# Antibody Fv design against myosin-binding protein H

The target was the fibronectin type-III domain of human myosin-binding protein H.

Target sequence: PPSSIRLLDVWGCNAALQWTPPQDTGNTELLGYMVQKADKKTGQWFTVLERYHPTTCTISDLIIGNSYSFRVFSENLCGLSTSATVTKELAHIQKA

Starting Fv, with heavy and light chains each numbered sequentially: VH: QVQLVQSGAEVKKPGASVKVSCKASGYTFTDYAIGWFRQAPGQGLEWIGDILPFFGVTNYNEIFKGKATMTADTSTNTAYMELSSLRSEDTAVYYCSRPGIGGLLAYWGQGTLVTVSS VL: DIQMTQRPDSLSASVGDRVTMSCKSSQSLYQSDVNINFLTWYQQKPGQPPKLLIYWASNRASGVPDRFSGSGSGTDFTFTISSLQPEDIATYYCQNSLIDTWTFGQGTKVEIK

Structure prediction before any mutation:
Amino acid sequence: PPSSIRLLDVWGCNAALQWTPPQDTGNTELLGYMVQKADKKTGQWFTVLERYHPTTCTISDLIIGNSYSFRVFSENLCGLSTSATVTKELAHIQKA
Amino acid sequence: QVQLVQSGAEVKKPGASVKVSCKASGYTFTDYAIGWFRQAPGQGLEWIGDILPFFGVTNYNEIFKGKATMTADTSTNTAYMELSSLRSEDTAVYYCSRPGIGGLLAYWGQGTLVTVSS
Amino acid sequence: DIQMTQRPDSLSASVGDRVTMSCKSSQSLYQSDVNINFLTWYQQKPGQPPKLLIYWASNRASGVPDRFSGSGSGTDFTFTISSLQPEDIATYYCQNSLIDTWTFGQGTKVEIK
């Protein structure tokens, strides 16, 4: 899995994320990342990005009044990592 | 105001266990991880692990796996860190801290001295 | 893991002096996509928990006096106190904020003559 994930900023209905590649992959071919979000109310994970190559993104269209957690899986030739790296705080989407 | 208030000092014998508490207030407890650190006398800080209460997701420093156990009680807004099989080298001040946006450790508990003496 | 090395281990200075210390990481803490160096500086006074002073290498945390500053990029970082005050007696730590293993440097102890 990625060696970190950071929630850099929250504004409006958006959350900015940054993560770092796996540290202990032995330089295997990294095909991309899968990013998922979970609404605090349900706790269920939904995919928002697949085979995403950059290590930063902005997740938009988040719902006002909700709080979200994010996680990132790494993918190589053997598939998705068995575990994901989870944000250490929830993004709070609030009215301006 | 965000506050992290830890349990009081402990004196333990080798082989015993200790459970340090960290009671949080001033924020939504479930939404932020709590990290645990220790500082032996005259030494720097050493990361033990962290827990995100909402999912119960834990991360441990490899050298503390099997020795430290972190839990959180969302009904009392309290995080716990238990060390087992205590040895004299486990004598240290133990801190809880709240990592936040960007990995910042802006909030710290007051520290809990655990003394392990034969 | 990212190793953090600070220099010097300790220093003594007079009130009003400019104090500088360094921190080196075993890997770059710079992330070009967001233009951030993920390096944090803390102050720890005797008997107290660490206090966050500088984040992302050069940004002062809220309420931190402007005599405290940070600079540097990549693997080499510098922390400066422009005019040392008596209340600045402490040990200063740098910390990797890039990777979730939360490694700290060994600290630089600052004393007043």
């Amino acid at each position: 899995p990625p060696s970190s994930i950071r929630l850099l900023d929250v504004w409006g209905c958006n959350a900015a994320l940054q993560w770092t590649p796996p540290q202990d992959t032995g330089n295997t071919e990294l095909l991309g990342y899968m990013v998922q979000k979970a609404d605090k109310k349900t706790g269920q994970w939904f995919t928002v990005l697949e085979r995403y190559h950059p290590t930063t993104c902005t997740i938009s269209d988040l719902i006002i009044g909700n709080s979200y957690s994010f996680r990132v899986f790494s993918e190589n030739l053997c598939g998705l990592s068995t575990s994901a790296t989870v944000t250490k705080e929830l993004a709070h989407i609030q009215k301006a | 105001q965000v506050q992290l208030v830890q349990s009081g000092a402990e004196v333990k014998k080798p082989g015993a266990s200790v459970k340090v508490s960290c009671k949080a207030s001033g924020y939504t407890f479930t939404d932020y991880a709590i990290g645990w650190f220790r500082q032996a006398p005259g030494q720097g800080l050493e990361w033990i692990g962290d827990i995100l209460p909402f999912f119960g997701v834990t991360n441990y420093n490899e050298i503390f796996k099997g020795k430290a156990t972190m839990t959180a009680d969302t009904s009392t807004n309290t995080a716990y860190m238990e060390l087992s099989s205590l040895r004299s080298e486990d004598t240290a001040v133990y801190y809880c801290s709240r990592p936040g946006i960007g990995g910042l450790l802006a909030y710290w508990g007051q520290g809990t001295l655990v003394t392990v003496s034969s | 893991d990212i190793q953090m090395t600070q220099r010097p281990d300790s220093l003594s200075a007079s009130v009003g002096d400019r104090v500088t210390m360094s921190c080196k990481s075993s890997q770059s803490l710079y992330q070009s996509d967001v233009n951030i160096n993920f390096l944090t500086w803390y102050q720890q006074k005797p008997g107290q928990p660490p206090k966050l002073l500088i984040y992302w290498a050069s940004n002062r945390a809220s309420g931190v006096p402007d005599r405290f500053s940070g600079s540097g990029s990549g693997t080499d970082f510098t922390f400066t106190i422009s005019s040392l005050q008596p209340e600045d007696i402490a040990t200063y730590y740098c910390q990797n904020s890039l990777i979730d293993t939360w490694t700290f440097g060994q600290g630089t102890k600052v004393e007043i003559k």

All structures and binding effects described here were predicted by computation, and none was measured.

## Trial 1: heavy Y32V + D50N + G100M

In the starting design, the first reference, heavy Tyr32 lay against target Glu89, heavy Asp50 formed a salt bridge with target Lys88, and heavy Gly100 grazed Glu89. The triple edit ranked worse. It could not be placed reliably on the target. Losing the charge opposite Lys88 may have mattered, but the three edits could not be separated.

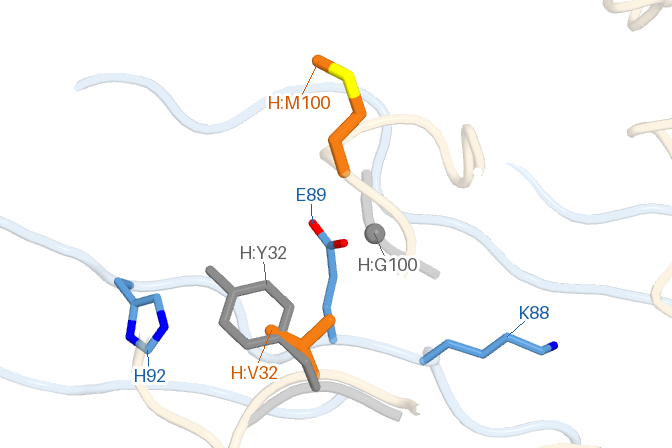
Heavy Y32V and G100M near target Lys88, Glu89 and His92, with old side chains in gray, new ones in orange and target residues in blue. These views use one predicted model apiece and draw its polar contacts as dashes; the text goes by what most predictions agree on, which may be fewer bonds.

## Trial 2: heavy D31S

Heavy Asp31 made a salt bridge with target Lys40, shared a backbone hydrogen bond with Leu90 and sat against His92. With serine there, predicted binding was far weaker. No dependable bound structure emerged. Serine is short and neutral, so the missing charge pair with Lys40 was a likely cause.

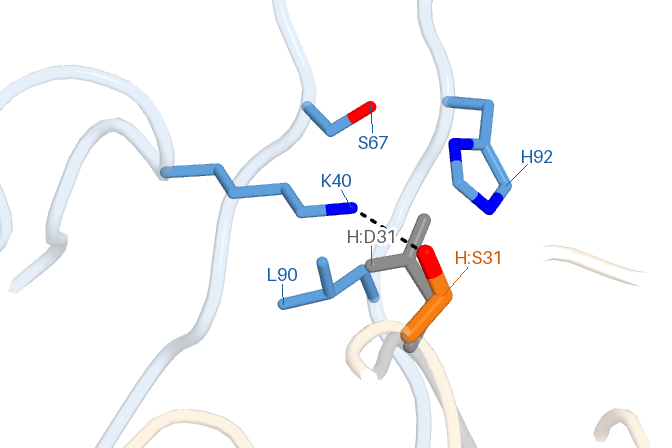
Heavy D31S with target Lys40, Ser67, Leu90 and His92.

## Trial 3: heavy A33D + light F38L + light I99F

Heavy Ala33 rested against target Lys88 and hydrogen-bonded to it backbone to backbone. Light Phe38 touched target Leu8 and Gln18, and light Ile99 touched target Ser3. Together the edits were predicted to be very harmful. The binding geometry became uncertain, leaving no way to tell which change was responsible.

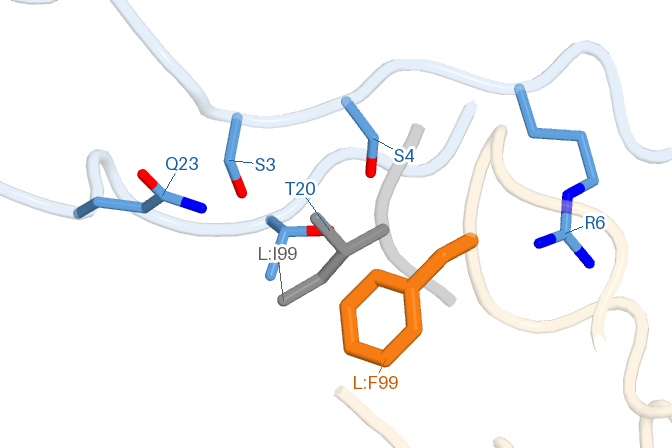
Light I99F with target Ser3, Ser4, Arg6, Thr20 and Gln23.

## Trial 4: heavy I101H

Heavy Ile101, in CDR-H3, contacted target Leu8 and Glu89, with a backbone hydrogen bond to the latter. The histidine variant ranked better and became the reference. His101 only skimmed Glu89, and neighboring heavy Gly102 lost its backbone hydrogen bond with target Leu7. These contacts did not explain the gain.

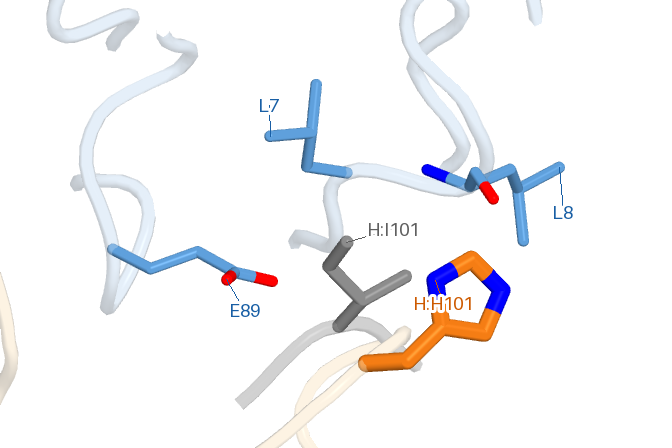
Heavy I101H with target Leu7, Leu8 and Glu89.

## Trial 5: heavy T28E

Heavy Thr28 lay at the edge of the interface, just reaching target Lys40. Computed binding was essentially unchanged, and the reference was kept. Glu28 did form a salt bridge with Lys40, but that lysine was already paired with heavy Asp31, so another acid may have had little to add.

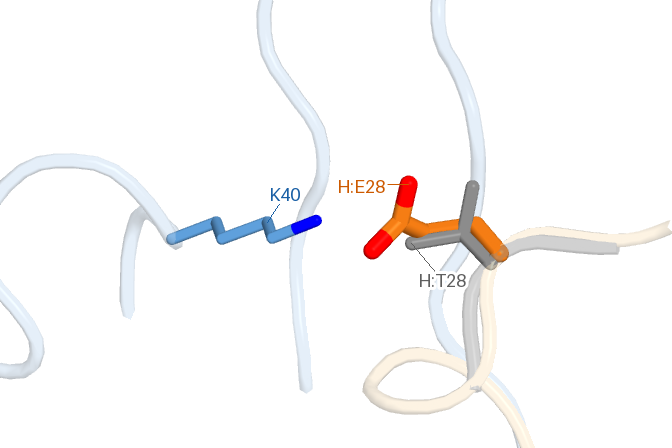
Heavy T28E with target Lys40.

## Trial 6: heavy D50Y + light V34T + light F38D

Heavy Asp50 was salt-bridged to target Lys88, light Val34 leaned on target Gln18, and light Phe38 now lay against target Arg6 and Gln18. The predicted effect was strongly negative. The complex could not be modelled with confidence. Removing the acid at Lys88 and removing the aromatic ring were both plausible causes, though neither was tested alone.

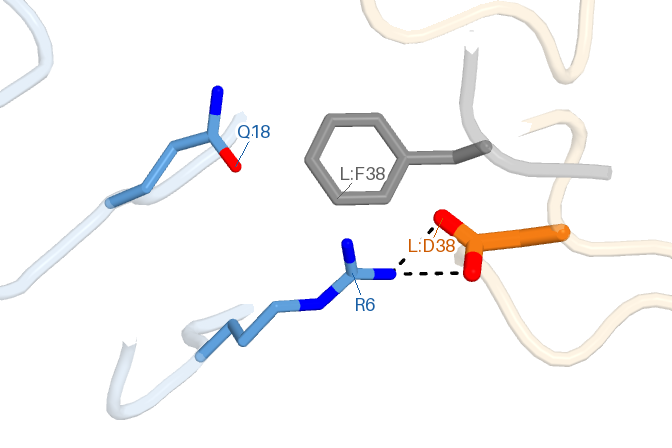
Light F38D with target Arg6 and Gln18.

## Trial 7: light I99H

Light Ile99, in CDR-L3, sat against target Ser3. Histidine in its place ranked worse. The new side chain contacted target Thr20 instead, and light Asp1 lost a backbone hydrogen bond to target Gln23. A branched aliphatic side chain may have fitted beside Ser3 better than a ring.

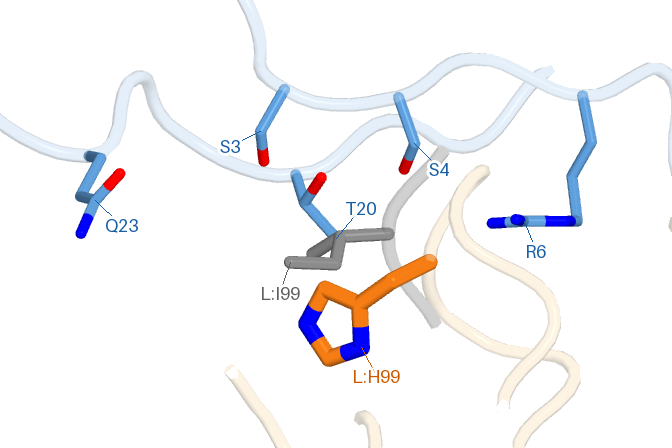
Light I99H with target Ser3, Ser4, Arg6, Thr20 and Gln23.

## Trial 8: heavy D31N + Y32F + F54Y

Heavy Asp31 held its salt bridge with target Lys40 and its contacts with Leu90 and His92. Heavy Tyr32 touched target Glu89 and hydrogen-bonded to His92, while heavy Phe54 lay against Lys40. Computed binding went down.

Asn31 kept the Leu90 contacts but offered Lys40 only a hydrogen bond, and both it and Phe32 lost their hold on His92. Tyr54 added a hydrogen bond to the Lys40 backbone. Elsewhere, heavy His101 reached target Leu8, and light Leu98 gained a backbone hydrogen bond to target Thr20. The lost charge and hydroxyl may have outweighed these additions, although no edit was isolated.

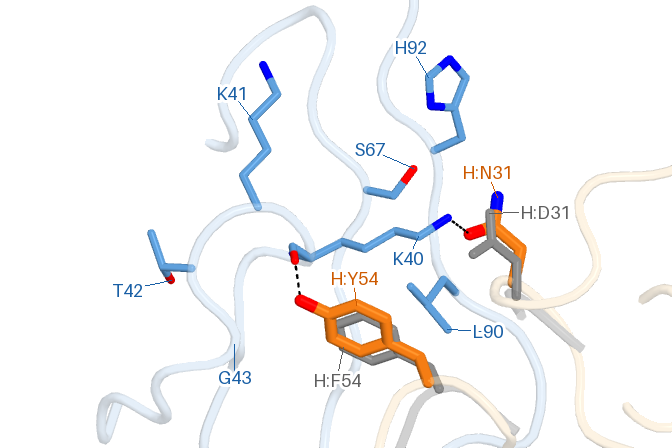
Heavy D31N and F54Y with target Lys40, Lys41, Thr42, Gly43, Ser67, Leu90 and His92.

## Trial 9: light V34D

Light Val34, in CDR-L1, made contact with target Gln18. Aspartate there was predicted to be harmful. Asp34 still touched Gln18, and heavy Asp31 picked up a hydrogen bond to target His92. The likely cost was partly shielding a charge from water without giving it a positive partner.

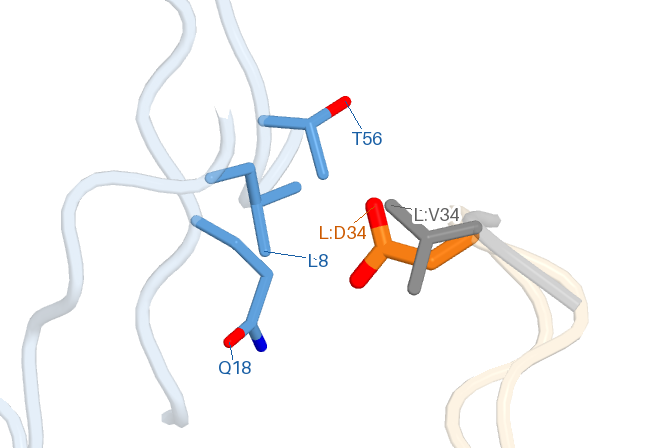
Light V34D with target Leu8, Gln18 and Thr56.

## Trial 10: heavy D31Q

This edit put a longer, neutral amide in place of heavy Asp31, the partner of target Lys40, Leu90 and His92. It ranked far worse, and no trustworthy complex was obtained. Taken with the serine and asparagine variants, this suggested that polarity was not enough and that the site depended on a negative charge.

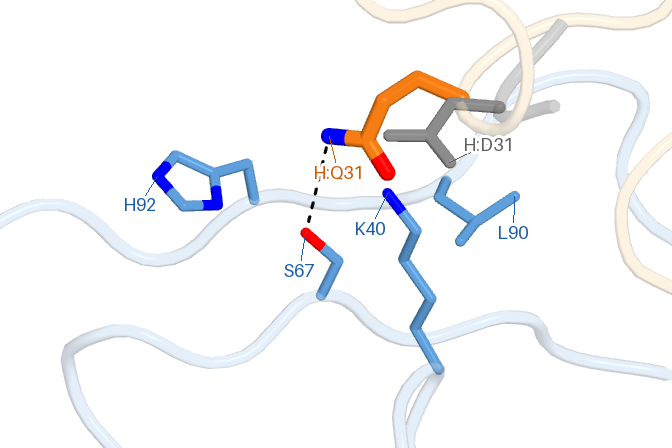
Heavy D31Q with target Lys40, Ser67, Leu90 and His92.

## Trial 11: light D33T

Light Asp33 hydrogen-bonded to target Thr55 and rested against Thr56. Predicted binding was weaker with threonine. Thr33 kept the hydrogen bond but lost the Thr56 contact, while heavy Asp31 gained a hydrogen bond to target His92. Aspartate probably fitted the pair of threonines more fully.

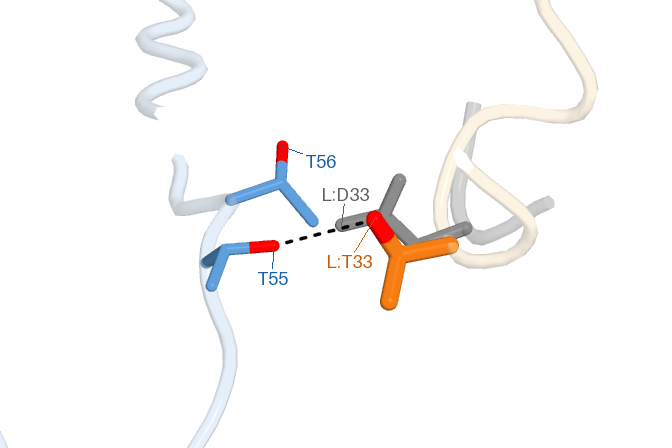
Light D33T with target Thr55 and Thr56.

## Trial 12: heavy T28S + heavy L52A + light F38E

Heavy Thr28 brushed target Lys40, and heavy Leu52 was in marginal contact with target Val86, Thr87 and Lys88. Light Phe38 lay against target Arg6 and Gln18. Computed binding fell steeply, and the Fv had no well-defined position on the target. Every replacement of Phe38 had now ended this way, which hinted that the ring mattered, but each came with other edits.

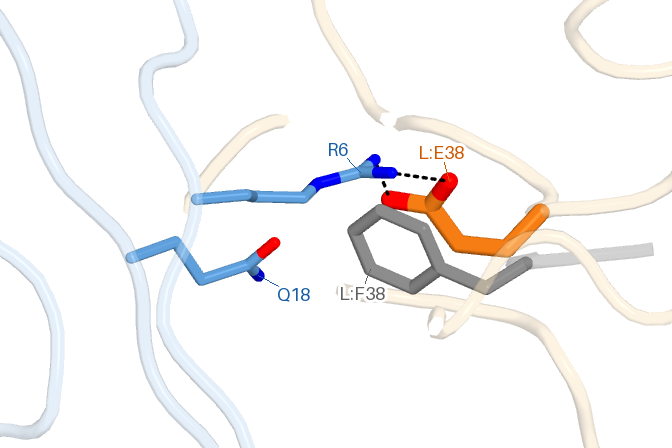
Light F38E with target Arg6 and Gln18.

## Trial 13: heavy G100S

Heavy Gly100 had only a glancing contact with target Glu89. Serine was predicted to be harmless, though no improvement, so the reference stood. Ser100 was just as peripheral, suggesting room for a small side chain but little for it to engage.

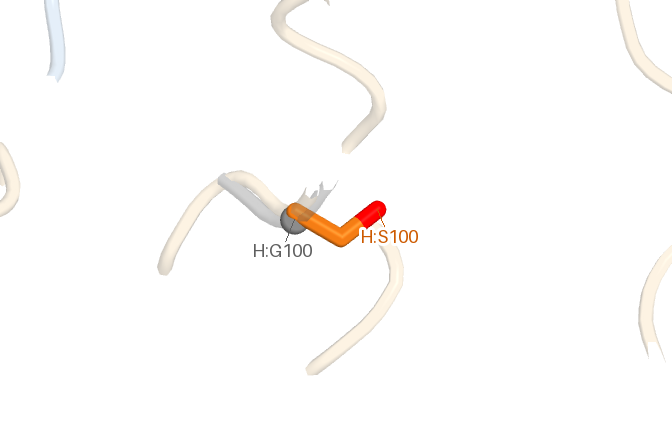
Heavy G100S, with no target residue close enough to be drawn.

## Trial 14: heavy F54W

Heavy Phe54, in CDR-H2, lay against target Lys40. The tryptophan variant ranked about level with the reference and was not kept. The larger ring contacted target Lys88 and Leu90 instead, and heavy Asp31 gained a hydrogen bond to target His92. One packing surface seemed to have been traded for another of similar value.

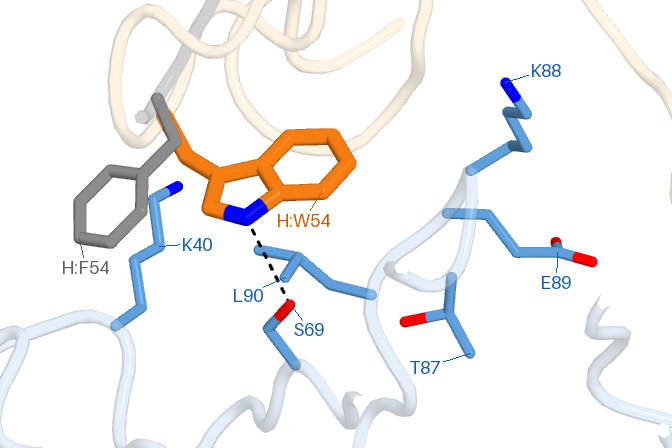
Heavy F54W with target Lys40, Ser69, Thr87, Lys88, Glu89 and Leu90.

## Trial 15: heavy G103S

Heavy Gly103 only just reached target Glu89. The predicted effect of serine was neutral, and the reference stayed. Ser103 came near target Arg6, Leu7, Lys88 and Glu89, apparently too loosely to contribute. The hydrogen bond from heavy Asp31 to target His92 appeared again, as it had in both level and worse variants.

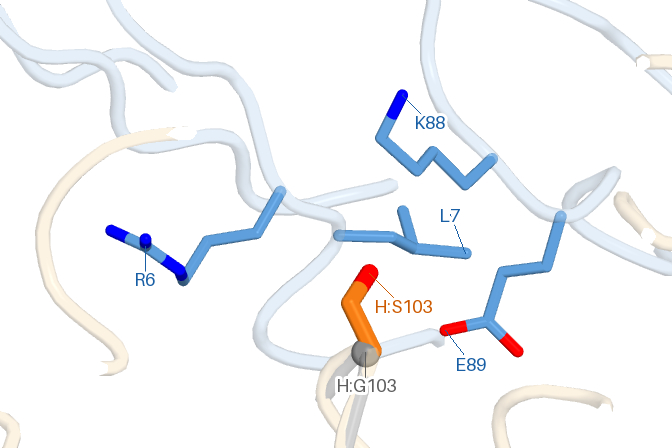
Heavy G103S with target Arg6, Leu7, Lys88 and Glu89.

## Trial 16: heavy P99Y

Heavy Pro99, at the base of CDR-H3, made scant contact with target Lys88. With tyrosine, computed binding went up, and this design became the reference.

Tyr99 settled against Lys88, and heavy Gly102 made backbone hydrogen bonds with target Leu7 and Glu89. Light Asp1 lost its bond to target Gln23, and light Asp100 its contact with target Ser4. An aromatic ring suits both the hydrocarbon stem and the charge of a lysine, and removing proline may also have let the loop adjust.

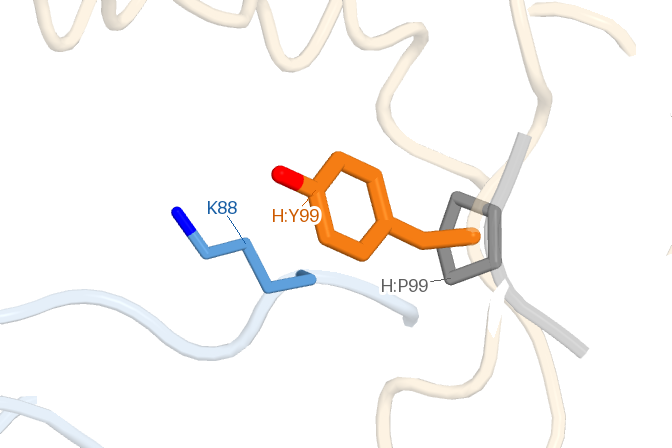
Heavy P99Y with target Lys88.

## Trial 17: heavy F55L + light D100N + light W102L

Heavy Phe55 contacted target Trp45 and Ser69. Light Asp100, salt-bridged to target Arg6 and Lys88 in the starting design, by now had only a backbone hydrogen bond with Ser3. Light Trp102 grazed target Ser4, Arg6 and Lys88. The combination was predicted to be helpful and became the reference.

Leu55 stayed against Trp45, Asn100 kept the Ser3 bond and touched Ser4, and Leu102 had no consistent contact. Heavy Phe54 spread onto target Ser69 and Leu90, and heavy Val57 reached target Val86. Heavy Gly102 lost its bond with target Leu7, and light Trp56 its contact with target Leu8. Smaller side chains may have let CDR-H2 seat more closely, but no single edit could be credited.

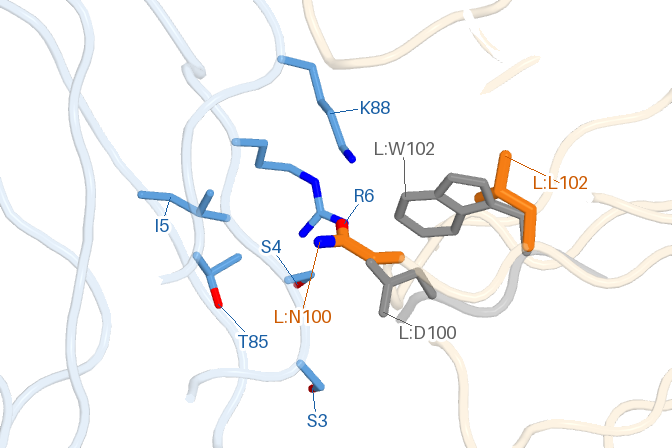
Light D100N and W102L with target Ser3, Ser4, Ile5, Arg6, Thr85 and Lys88.

## Trial 18: heavy T28E

In the updated reference, heavy Thr28 still only brushed target Lys40. Predicted binding was about the same with glutamate, and the edit was not kept. Glu28 again formed a salt bridge with Lys40, consistent with a peripheral charge pair being worth little.

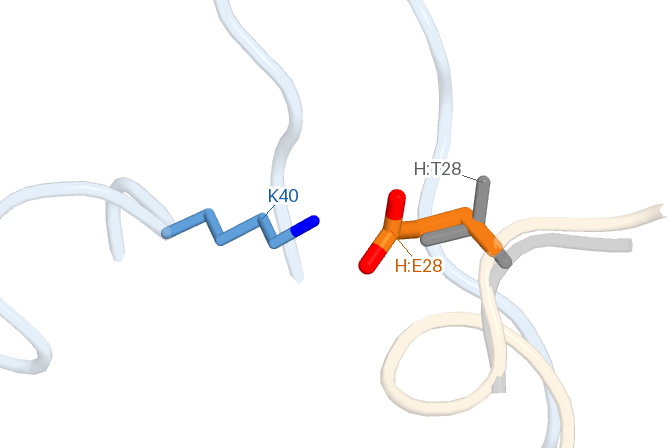
Heavy T28E with target Lys40.

## Best design

The best design came from trial 17 and carried heavy F55L + P99Y + I101H and light D100N + W102L. It ranked far better than the start, and its predicted interface was moderately confident.

Final sequence: VH: QVQLVQSGAEVKKPGASVKVSCKASGYTFTDYAIGWFRQAPGQGLEWIGDILPFLGVTNYNEIFKGKATMTADTSTNTAYMELSSLRSEDTAVYYCSRYGHGGLLAYWGQGTLVTVSS VL: DIQMTQRPDSLSASVGDRVTMSCKSSQSLYQSDVNINFLTWYQQKPGQPPKLLIYWASNRASGVPDRFSGSGSGTDFTFTISSLQPEDIATYYCQNSLINTLTFGQGTKVEIK

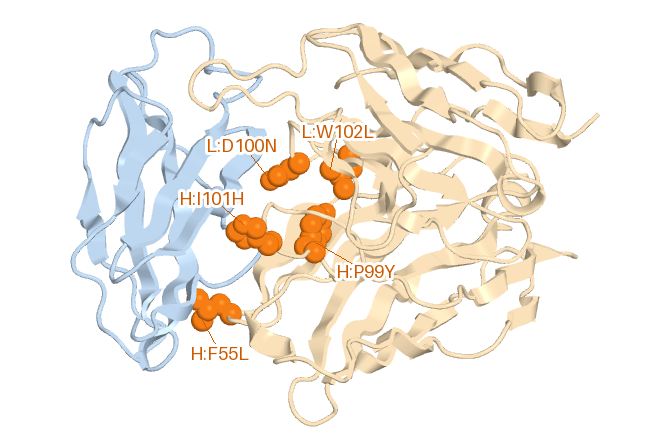
The final complex, with the target in pale blue, the binder in pale orange and side chains that differ from the start as orange spheres.

## What the predictions favored for this target

Around target Lys40, Leu90 and His92, the predictions favored aspartate at heavy 31, supported by heavy Thr30, Tyr32 and an aromatic residue at heavy 54. At target Lys88 they favored tyrosine at heavy 99, alongside the backbone bond from heavy Ala33 and the salt bridge from heavy Asp50, although those two were only changed in combinations. Heavy Leu52, Leu55 and Val57 supplied nonpolar contacts with target Leu90, Trp45 and Val86, respectively. Histidine was preferred over isoleucine at heavy 101 for unclear reasons.

On the light chain, CDR-L3 residues 97, 98 and 100 held target Ser3, Ser4 and Arg6 through hydrogen bonds involving the backbone, with no need for an acid at 100 in the best design. The predictions favored aliphatic side chains at light 99 and 34, aspartate at light 33 facing target Thr55 and Thr56 and, less certainly, phenylalanine at light 38 against target Arg6.

The changes to avoid were neutral residues at heavy 31, an acid at light 34, threonine at light 33 and histidine at light 99. An extra acid at heavy 28, serine at heavy 100 or 103, and a larger ring at heavy 54 brought no predicted benefit.